The binding site on this bacterial glutathione S-transferase poses a mixed chemical problem. Acidic side chains, which are costly to strip of water, lie beside aromatic rings and exposed backbone, and a binder has to accommodate them all. Here the binder is a nanobody of 123 residues. All structures and binding effects described are computed estimates that only experiments could confirm.

Target sequence: MTAPFILHIVPRSAWETAQSAGSYRGDTLDTEGFIHCSTVAQVLGPANIRFHGQQDLLLLRIDAGKVRSEIIYEDCYDSGDVFPHIYGLLNLDAVTEVIDFPPNQDGSFSLPSSLRG

Starting nanobody: QLQLVESGGGLVQAGGSLRLSCTASGFANSMGWFRQGPGKEREFVASIFVRVSITNYADSVKGRFTISRDNAKNTLYLQMNSLKSEDTAVYYCAAAVLPRPGDIKLPEQYDYWGKGTRVTVSS

Predicted structure:
């Protein structure tokens, strides 16, 4: 049995700021009202669209059961896919793993080996 | 089919206060106030993300206006203090039922709009 988890893509500098602050706010909570997350099956879509070629990214592995803020799965793009959204600050003790997430040579992303099964 | 009904507009002397209300017929994920002054484009005033109670303000009103919400009544408020002649405008309530990516200060982020309530600030 594995605990359900969700993923969040974050720049290393933003993660370091969160560790100093004691919680993670992200760059969209104040402007969109939630923190964007993905399942393992979903994460490469946003990565390739929004983060193409970006260096110094991390994936946060988040234990959904430990997140104190409300998590809602919803489709805000009319894509037919629902994505997990965290409606509030992310408590750091919900983050179970921090994974380097560098782009491939062509700027696209692949799943880190620790998430492949 | 979310309906928004504004009230509370009127004529007030500079330095005065008004409180605008907007009653929504159902739940909205985000709500806000925009205004359109004479000969001007519609501009952002304030917003609230309902689930997290996070608010945003235009620089021109920060410190003078306060947005708030009564969740039980589905009612959005705008308390306007220290009013200036530049605040004269039609004020519009706006709402989005589902979250949207992008900048909450843009009118395109909102699907539903009230008919507006006029505020006139006399010198």
């Amino acid at each position: 049995m594995t605990a359900p988890f969700i993923l969040h893509i974050v720049p290393r500098s933003a993660w370091e700021t969160a560790q100093s602050a004691g919680s993670y706010r992200g760059d969209t909570l104040d402007t969109e009202g939630f923190i964007h997350c993905s399942t393992v099956a979903q994460v490469l879509g946003p990565a390739n669209i929004r983060f193409h070629g970006q260096q110094d990214l991390l994936l946060l592995r988040i234990d959904a059961g430990k997140v104190r803020s409300e998590i809602i799965y919803e489709d805000c793009y009319d894509s037919g896919d629902v994505f997990p959204h965290i409606y509030g600050l992310l408590n750091l003790d919900a983050v179970t793993e921090v994974i380097d997430f560098p782009p491939n040579q062509d700027g696209s992303f692949s799943l880190p080996s620790s998430l492949r099964g | 089919q979310l309906q928004l009904v504004e009230s509370g507009g009127g004529l007030v002397q500079a330095g005065g206060s008004l409180r605008l209300s907007c009653t929504a017929s159902g739940f909205a994920n985000s709500m806000g106030w925009f205004r359109q002054g004479p000969g001007k484009e519609r501009e952002f005033v304030a917003s609230i993300f309902v689930r997290v109670s996070i608010t945003n303000y235009a620089d021109s009103v920060k410190g003078r206006f306060t947005i708030s919400r009564d969740n039980a009544k589905n009612t959005l408020y705008l308390q306007m203090n220290s009013l200036k002649s530049e605040d004269t405008a039609v004020y519009y309530c706006a709402a989005a039922v589902l979250p949207r990516p992008g900048d909450i200060k843009l009118p395109e982020q909102y699907d539903y709009w009230g008919k507006g309530t006029r505020v006139t600030v006399s010198s």

Numbering runs sequentially along each chain and follows no antibody scheme. Every change is made in the binder, on the best design so far.

## Variant 1: R51H

Q: Binder R51 rests against target I72 and Y87. Does R51H strengthen predicted binding?

A: No, predicted binding gets much weaker, and R51 stays. No reliable bound arrangement emerges. Histidine is shorter and mostly uncharged, so it may lack both the reach and the attraction to an acidic surface that arginine offers.

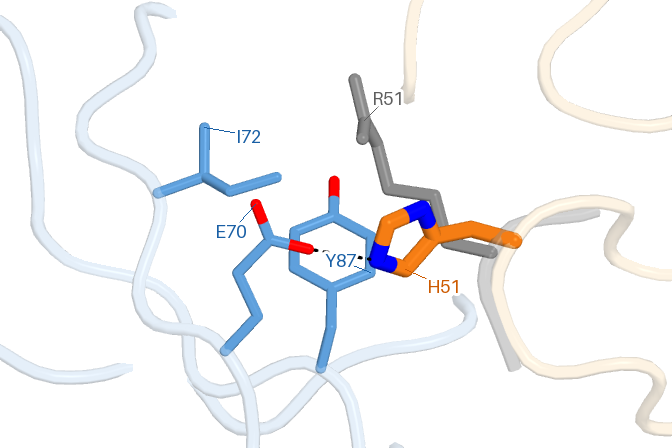
R51H near target E70, I72 and Y87, with the old side chain gray, the new one orange and target residues blue. Each close-up shows one of several predicted models, with close polar atoms joined by dashes; some don't hold up in repeat predictions, and the text doesn't count them.

## Variant 2: N29F and I104Y

Q: Binder N29 grazes target Y87, and binder I104 grazes target T31. If built, would the N29F and I104Y variant beat the best design so far?

A: Probably not; it is predicted to fall far short and is dropped. The binder cannot be placed with confidence. Either bulky ring could crowd the interface, but their effects cannot be separated.

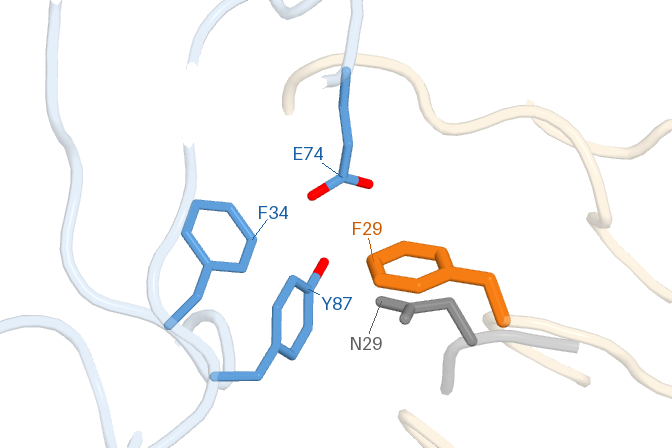
N29F with target F34, E74 and Y87.

## Variant 3: R100L

Q: Binder R100 only brushes target E32. Is R100L predicted to be an improvement?

A: No, a large step backward is predicted, with no dependable model of the complex. R100 stays. Despite its light contact, arginine may help by offsetting the site's negative charge or supporting its own loop.

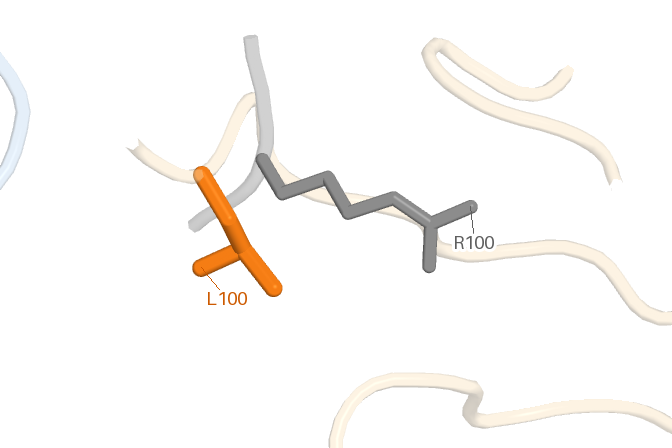
R100L, with no target residue close enough to be drawn.

## Variant 4: F49P

Q: Binder F49 lies against target T31, E32 and G33. Is F49P worth making?

A: Probably not; binding is predicted to fall sharply, so F49 stays. The variant finds no convincing position on the target. Proline removes both the broad ring and a backbone NH, which may cost packing and distort the binder's strand.

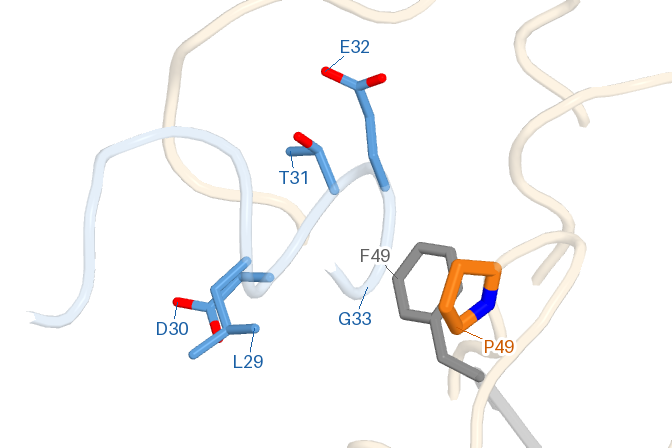
F49P with target L29 through G33.

## Variant 5: R51K

Q: R51K keeps a positive charge where the binder meets target I72 and Y87. Should it go into affinity maturation?

A: No; it seems to undermine predicted binding severely, leaving the bound geometry uncertain. Since histidine also fails here, the position probably needs the length and flat guanidinium group of arginine as well as its charge.

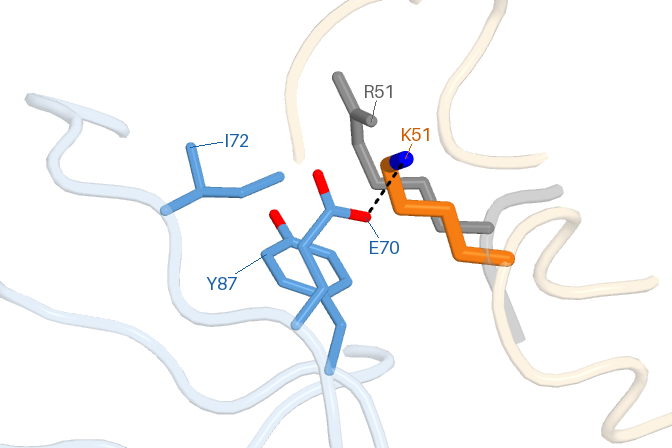
R51K with target E70, I72 and Y87.

## Variant 6: F49N and P101L

Q: Binder F49 covers target T31 through G33, while binder P101 sits against target C76 and Y77. Are F49N and P101L together expected to enhance or reduce affinity?

A: They are expected to reduce it greatly, and neither is kept. No trustworthy complex results. Losing the aromatic ring, loosening a loop that proline stiffens, or both could be responsible.

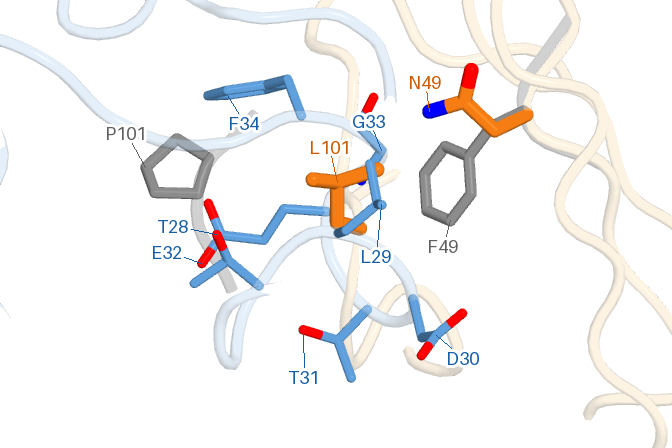
P101L and F49N laid onto the earlier design's pose, with target T28 through F34.

## Variant 7: L98R

Q: Binder L98 makes no consistent contact with the target. Does L98R strengthen predicted binding?

A: Yes, predicted binding becomes much stronger, and L98R is carried forward. The arginine lightly touches target D75 and D78. Elsewhere, binder I54 gains packing against target D30, and the backbone of binder G102 hydrogen-bonds to target E32. A positive charge near this acidic loop plausibly helps the whole interface settle.

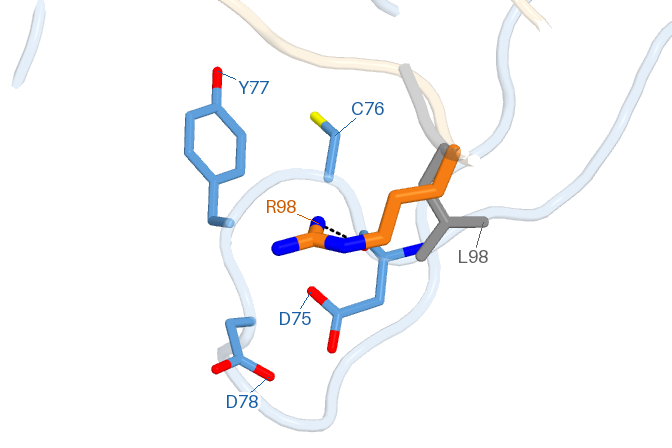
L98R with target D75, C76, Y77 and D78.

## Variant 8: S30A

Q: Binder S30 has no lasting contact with the target. If built, would the S30A variant beat the best design so far?

A: Most likely, yes; predicted binding improves, and S30A is kept. Alanine has no lasting contact either, so contacts do not explain the gain. An effect on the binder's loop shape is possible.

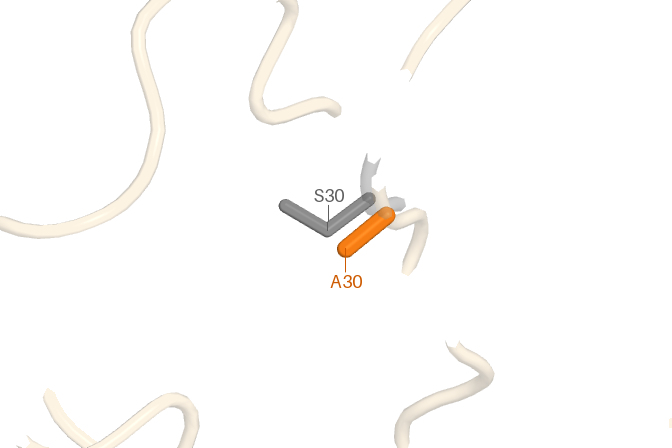
S30A, with no target residue near enough to be drawn.

## Variant 9: R98H and P99M

Q: Binder R98 brushes target D78, and binder P99 nestles against target F34, E74 and C76. Is R98H with P99M predicted to be an improvement?

A: No, it is predicted to be a major step backward and is set aside. H98 has no stable target contact, and M99 retains only target F34. The loss may reflect reduced positive charge, the missing compact proline ring, or both.

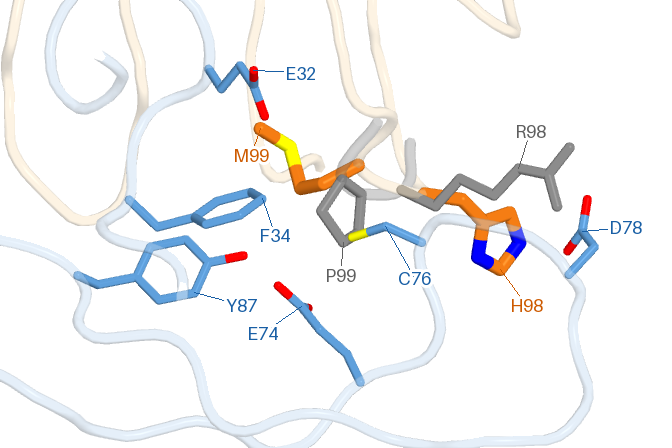
P99M and R98H with target E32, F34, E74, C76, D78 and Y87.

## Variant 10: G102K

Q: Binder G102 hydrogen-bonds through its backbone to target E32. Is G102K worth making?

A: Probably not; a steep fall in binding is predicted, and G102 stays. No clear binding mode appears. Although lysine complements an acidic site, this position may have no room for it or may need a backbone bend that favors glycine.

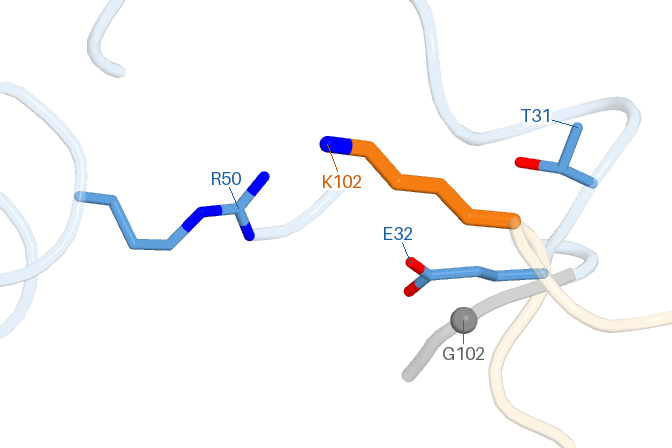
G102K laid onto the earlier design's pose, with target T31, E32 and R50.

## Variant 11: N29H and V97S

Q: Binder N29 skims target E32 and Y87, while binder V97 has no regular target contact. Should N29H and V97S go into affinity maturation?

A: Yes; the pair boosts predicted binding, and both are carried forward. H29 hydrogen-bonds to the backbone of target E32 and lies against target F34 and Y87, while binder F49 gains contact with target D30. S97 still has no regular partner on the target. Histidine's small polar ring seems suited to this mix of backbone and aromatics, though neither change is tested alone.

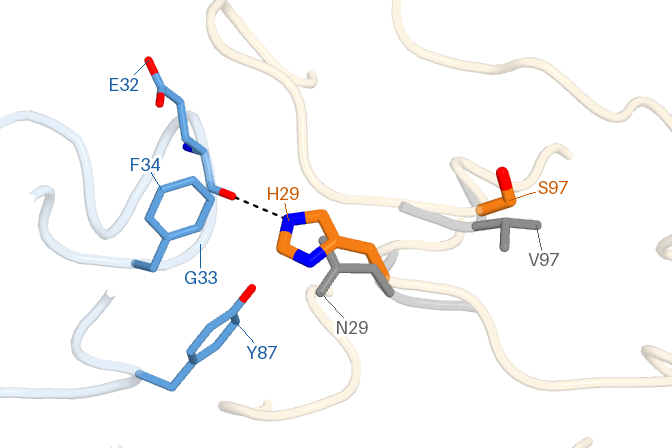
N29H and V97S with target E32, G33, F34 and Y87.

## Variant 12: V52Q

Q: Binder V52 leans on target Y87. Is V52Q expected to enhance or reduce affinity?

A: It is expected to reduce it, so V52 stays. Glutamine contacts target G33 and Y87 and hydrogen-bonds to the G33 backbone, but binder I54 loses its packing against target D30. The new bond may not repay burying a polar group and disturbing a neighbor.

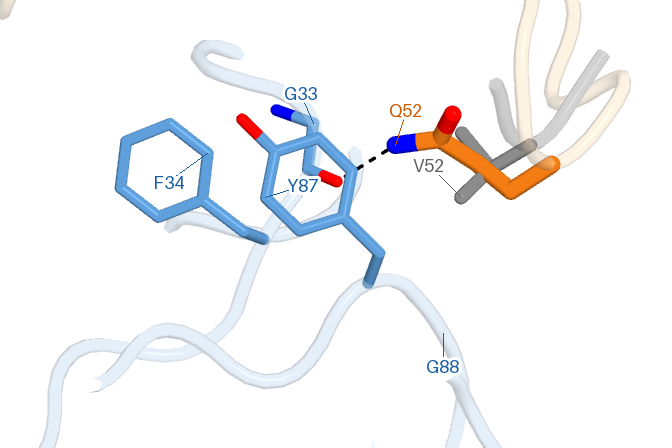
V52Q with target G33, F34, Y87 and G88.

## Variant 13: F49S and P99V

Q: Binder F49 spans target D30 through G33, and binder P99 meets target F34, E74 and C76. Do F49S and P99V strengthen predicted binding?

A: No, predicted binding gets far weaker, and both are discarded. The model cannot settle on a complex. Serine offers little packing surface and valine lacks proline's backbone constraint, so either could contribute.

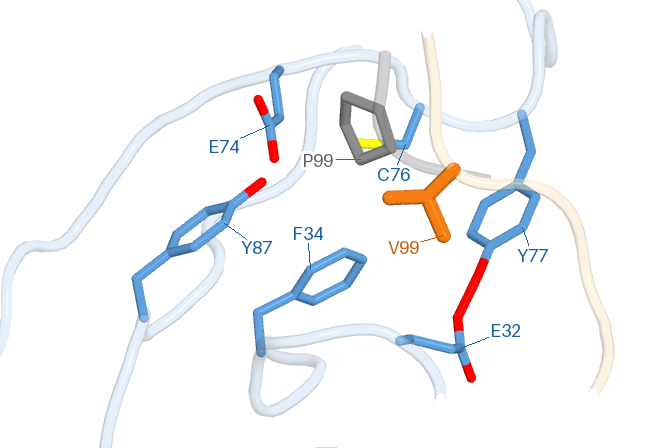
P99V with target E32, F34, E74, C76, Y77 and Y87.

## Variant 14: R51G and R100Y

Q: Binder R51 now forms a salt bridge with target E70 besides contacting I72 and Y87, while binder R100 grazes target E32 and C76. If built, would the R51G and R100Y variant beat the best design so far?

A: Probably not; it is predicted to fall far short, with no credible placement on the target. Both arginines stay. The result fits the earlier single changes at each position, and removing positive charge beside an acidic surface is a likely factor.

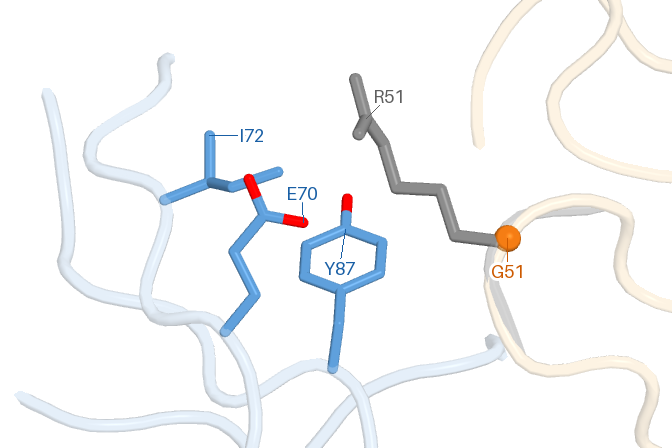
R51G with target E70, I72 and Y87.

## Variant 15: F49H

Q: The ring of binder F49 lies across target D30, T31, E32 and G33. Is F49H predicted to be an improvement?

A: No, a step backward is predicted, and F49 remains. Histidine hydrogen-bonds to the backbone of target D30 but packs only against E32 and G33, and binder H29 loses its bond to the target E32 backbone. A smaller, more polar ring seems only a partial substitute.

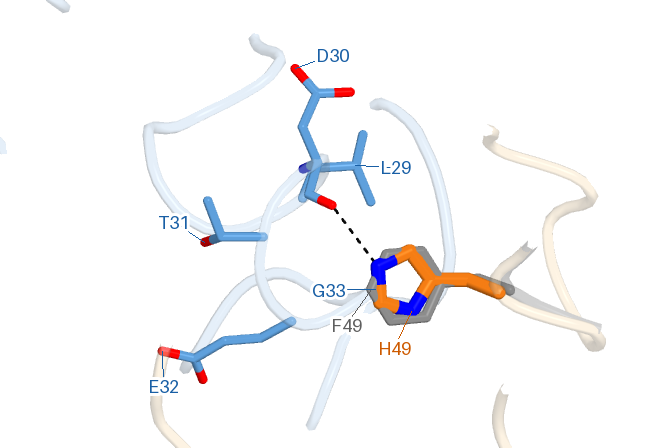
F49H with target L29 through G33.

## Variant 16: I54Q

Q: Binder I54 presses against target L29 and D30. Is I54Q worth making?

A: Probably not; binding is predicted to fall, so I54 stays. Glutamine hydrogen-bonds to target R25 and D30 and still rests against D30, but gives up target L29. Hydrogen bonds that compete with water may be worth less here than hydrophobic contact with leucine.

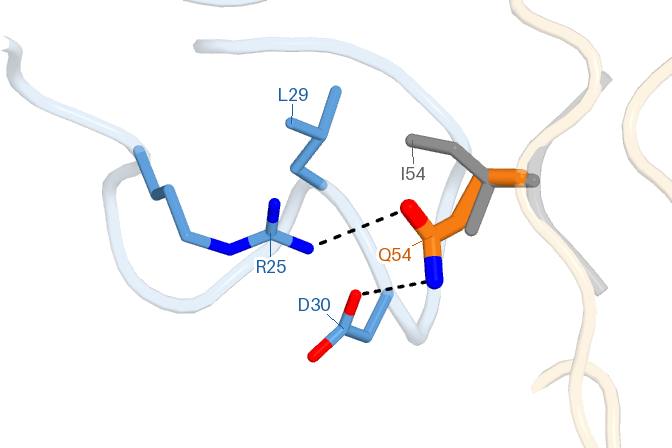
I54Q with target R25, L29 and D30.

## Variant 17: F49I

Q: F49I keeps a hydrophobic side chain where the binder covers target D30 through G33. Should it go into affinity maturation?

A: No; it seems to undermine predicted binding badly. Isoleucine reaches only target E32 and G33, although binder D103 picks up contact with target T31. Histidine's milder penalty suggests that a flat ring matters more here than hydrophobicity alone.

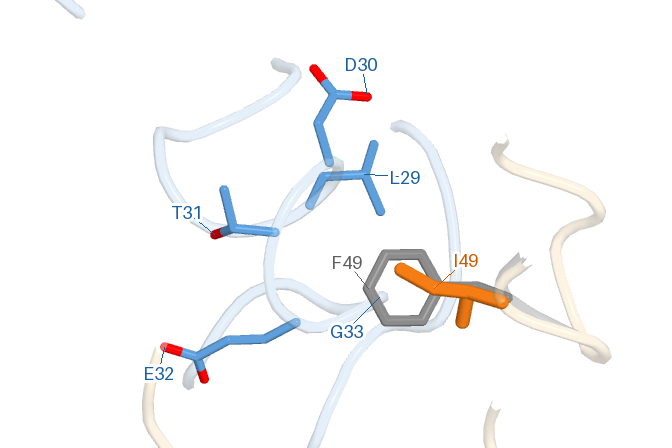
F49I with target L29 through G33.

## Variant 18: R98M and P101Y

Q: Binder R98 now forms a salt bridge with target D78, and binder P101 touches target C76 and Y77. Are R98M and P101Y together expected to enhance or reduce affinity?

A: They are expected to reduce it, and neither is kept. M98 merely brushes target D75. Y101 contacts target H36, R50 and Y77, and its backbone hydrogen-bonds to Y77. These additions may not offset the lost salt bridge and C76 contact, but each change's share is unknown.

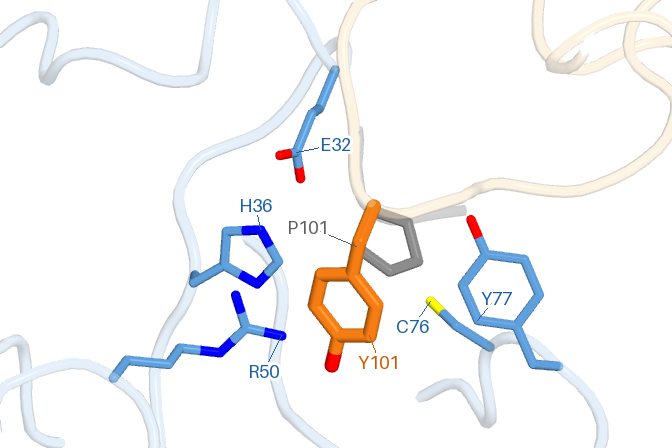
P101Y with target E32, H36, R50, C76 and Y77.

## Variant 19: G102A

Q: G102A adds a methyl group where the binder's backbone hydrogen-bonds to target E32. Does it strengthen predicted binding?

A: No, predicted binding gets much weaker, with no well-defined complex, and G102 stays. That both alanine and lysine fail suggests a need for glycine's tiny size or unusual backbone freedom.

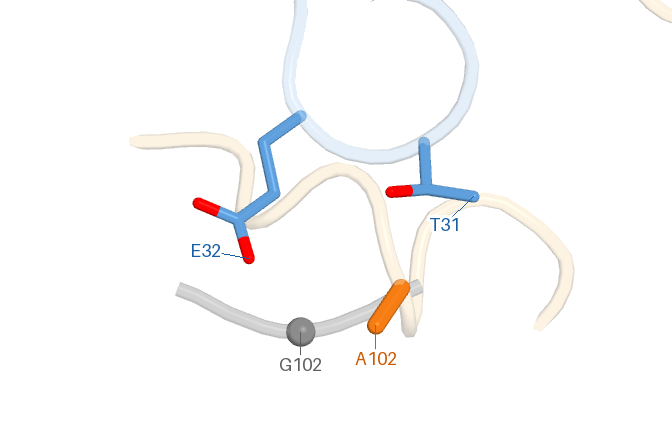
G102A laid onto the earlier design's pose, with target T31 and E32.

## What this target wants

The best design overall is variant 11, which carries N29H, S30A, V97S and L98R and is predicted to bind far better than the start.

Final sequence: QLQLVESGGGLVQAGGSLRLSCTASGFAHAMGWFRQGPGKEREFVASIFVRVSITNYADSVKGRFTISRDNAKNTLYLQMNSLKSEDTAVYYCAAASRPRPGDIKLPEQYDYWGKGTRVTVSS

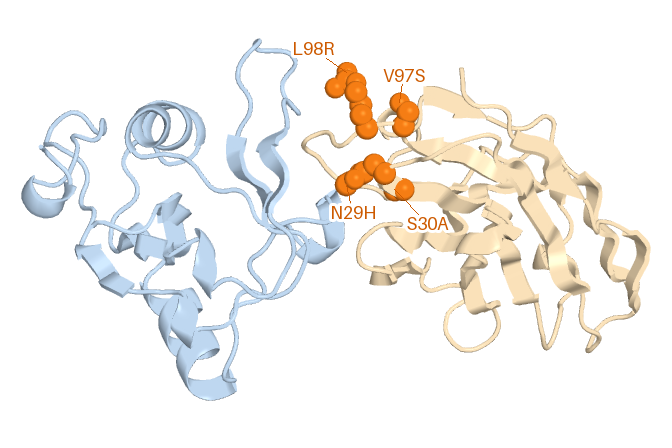
The whole final complex, with the target pale blue, the binder pale orange and side chains that differ from the start as orange spheres.

The predictions favor arginines facing the target's acids: binder R51 at target E70, I72 and Y87, and binder R98 at target D78. Binder R100 is also worth retaining despite its light contact. Rings appear to suit the middle of the site, with binder F49 across target D30 through G33 and binder H29, introduced together with S97, against target E32, F34 and Y87.

Around these, the models favor compact hydrophobic side chains: binder V52 on target Y87, binder I54 on target L29 and D30, and binder P99 and P101 around target C76, although the prolines are only changed alongside other residues. Binder N56, G102 and I104 supply hydrogen bonds involving backbone, and alanine is preferred to serine at binder position 30.

The predictions argue against any side chain at binder position 102, against even similar-looking replacements for binder R51 or F49, and against trading hydrophobic packing for glutamine's hydrogen bonds at binder positions 52 and 54.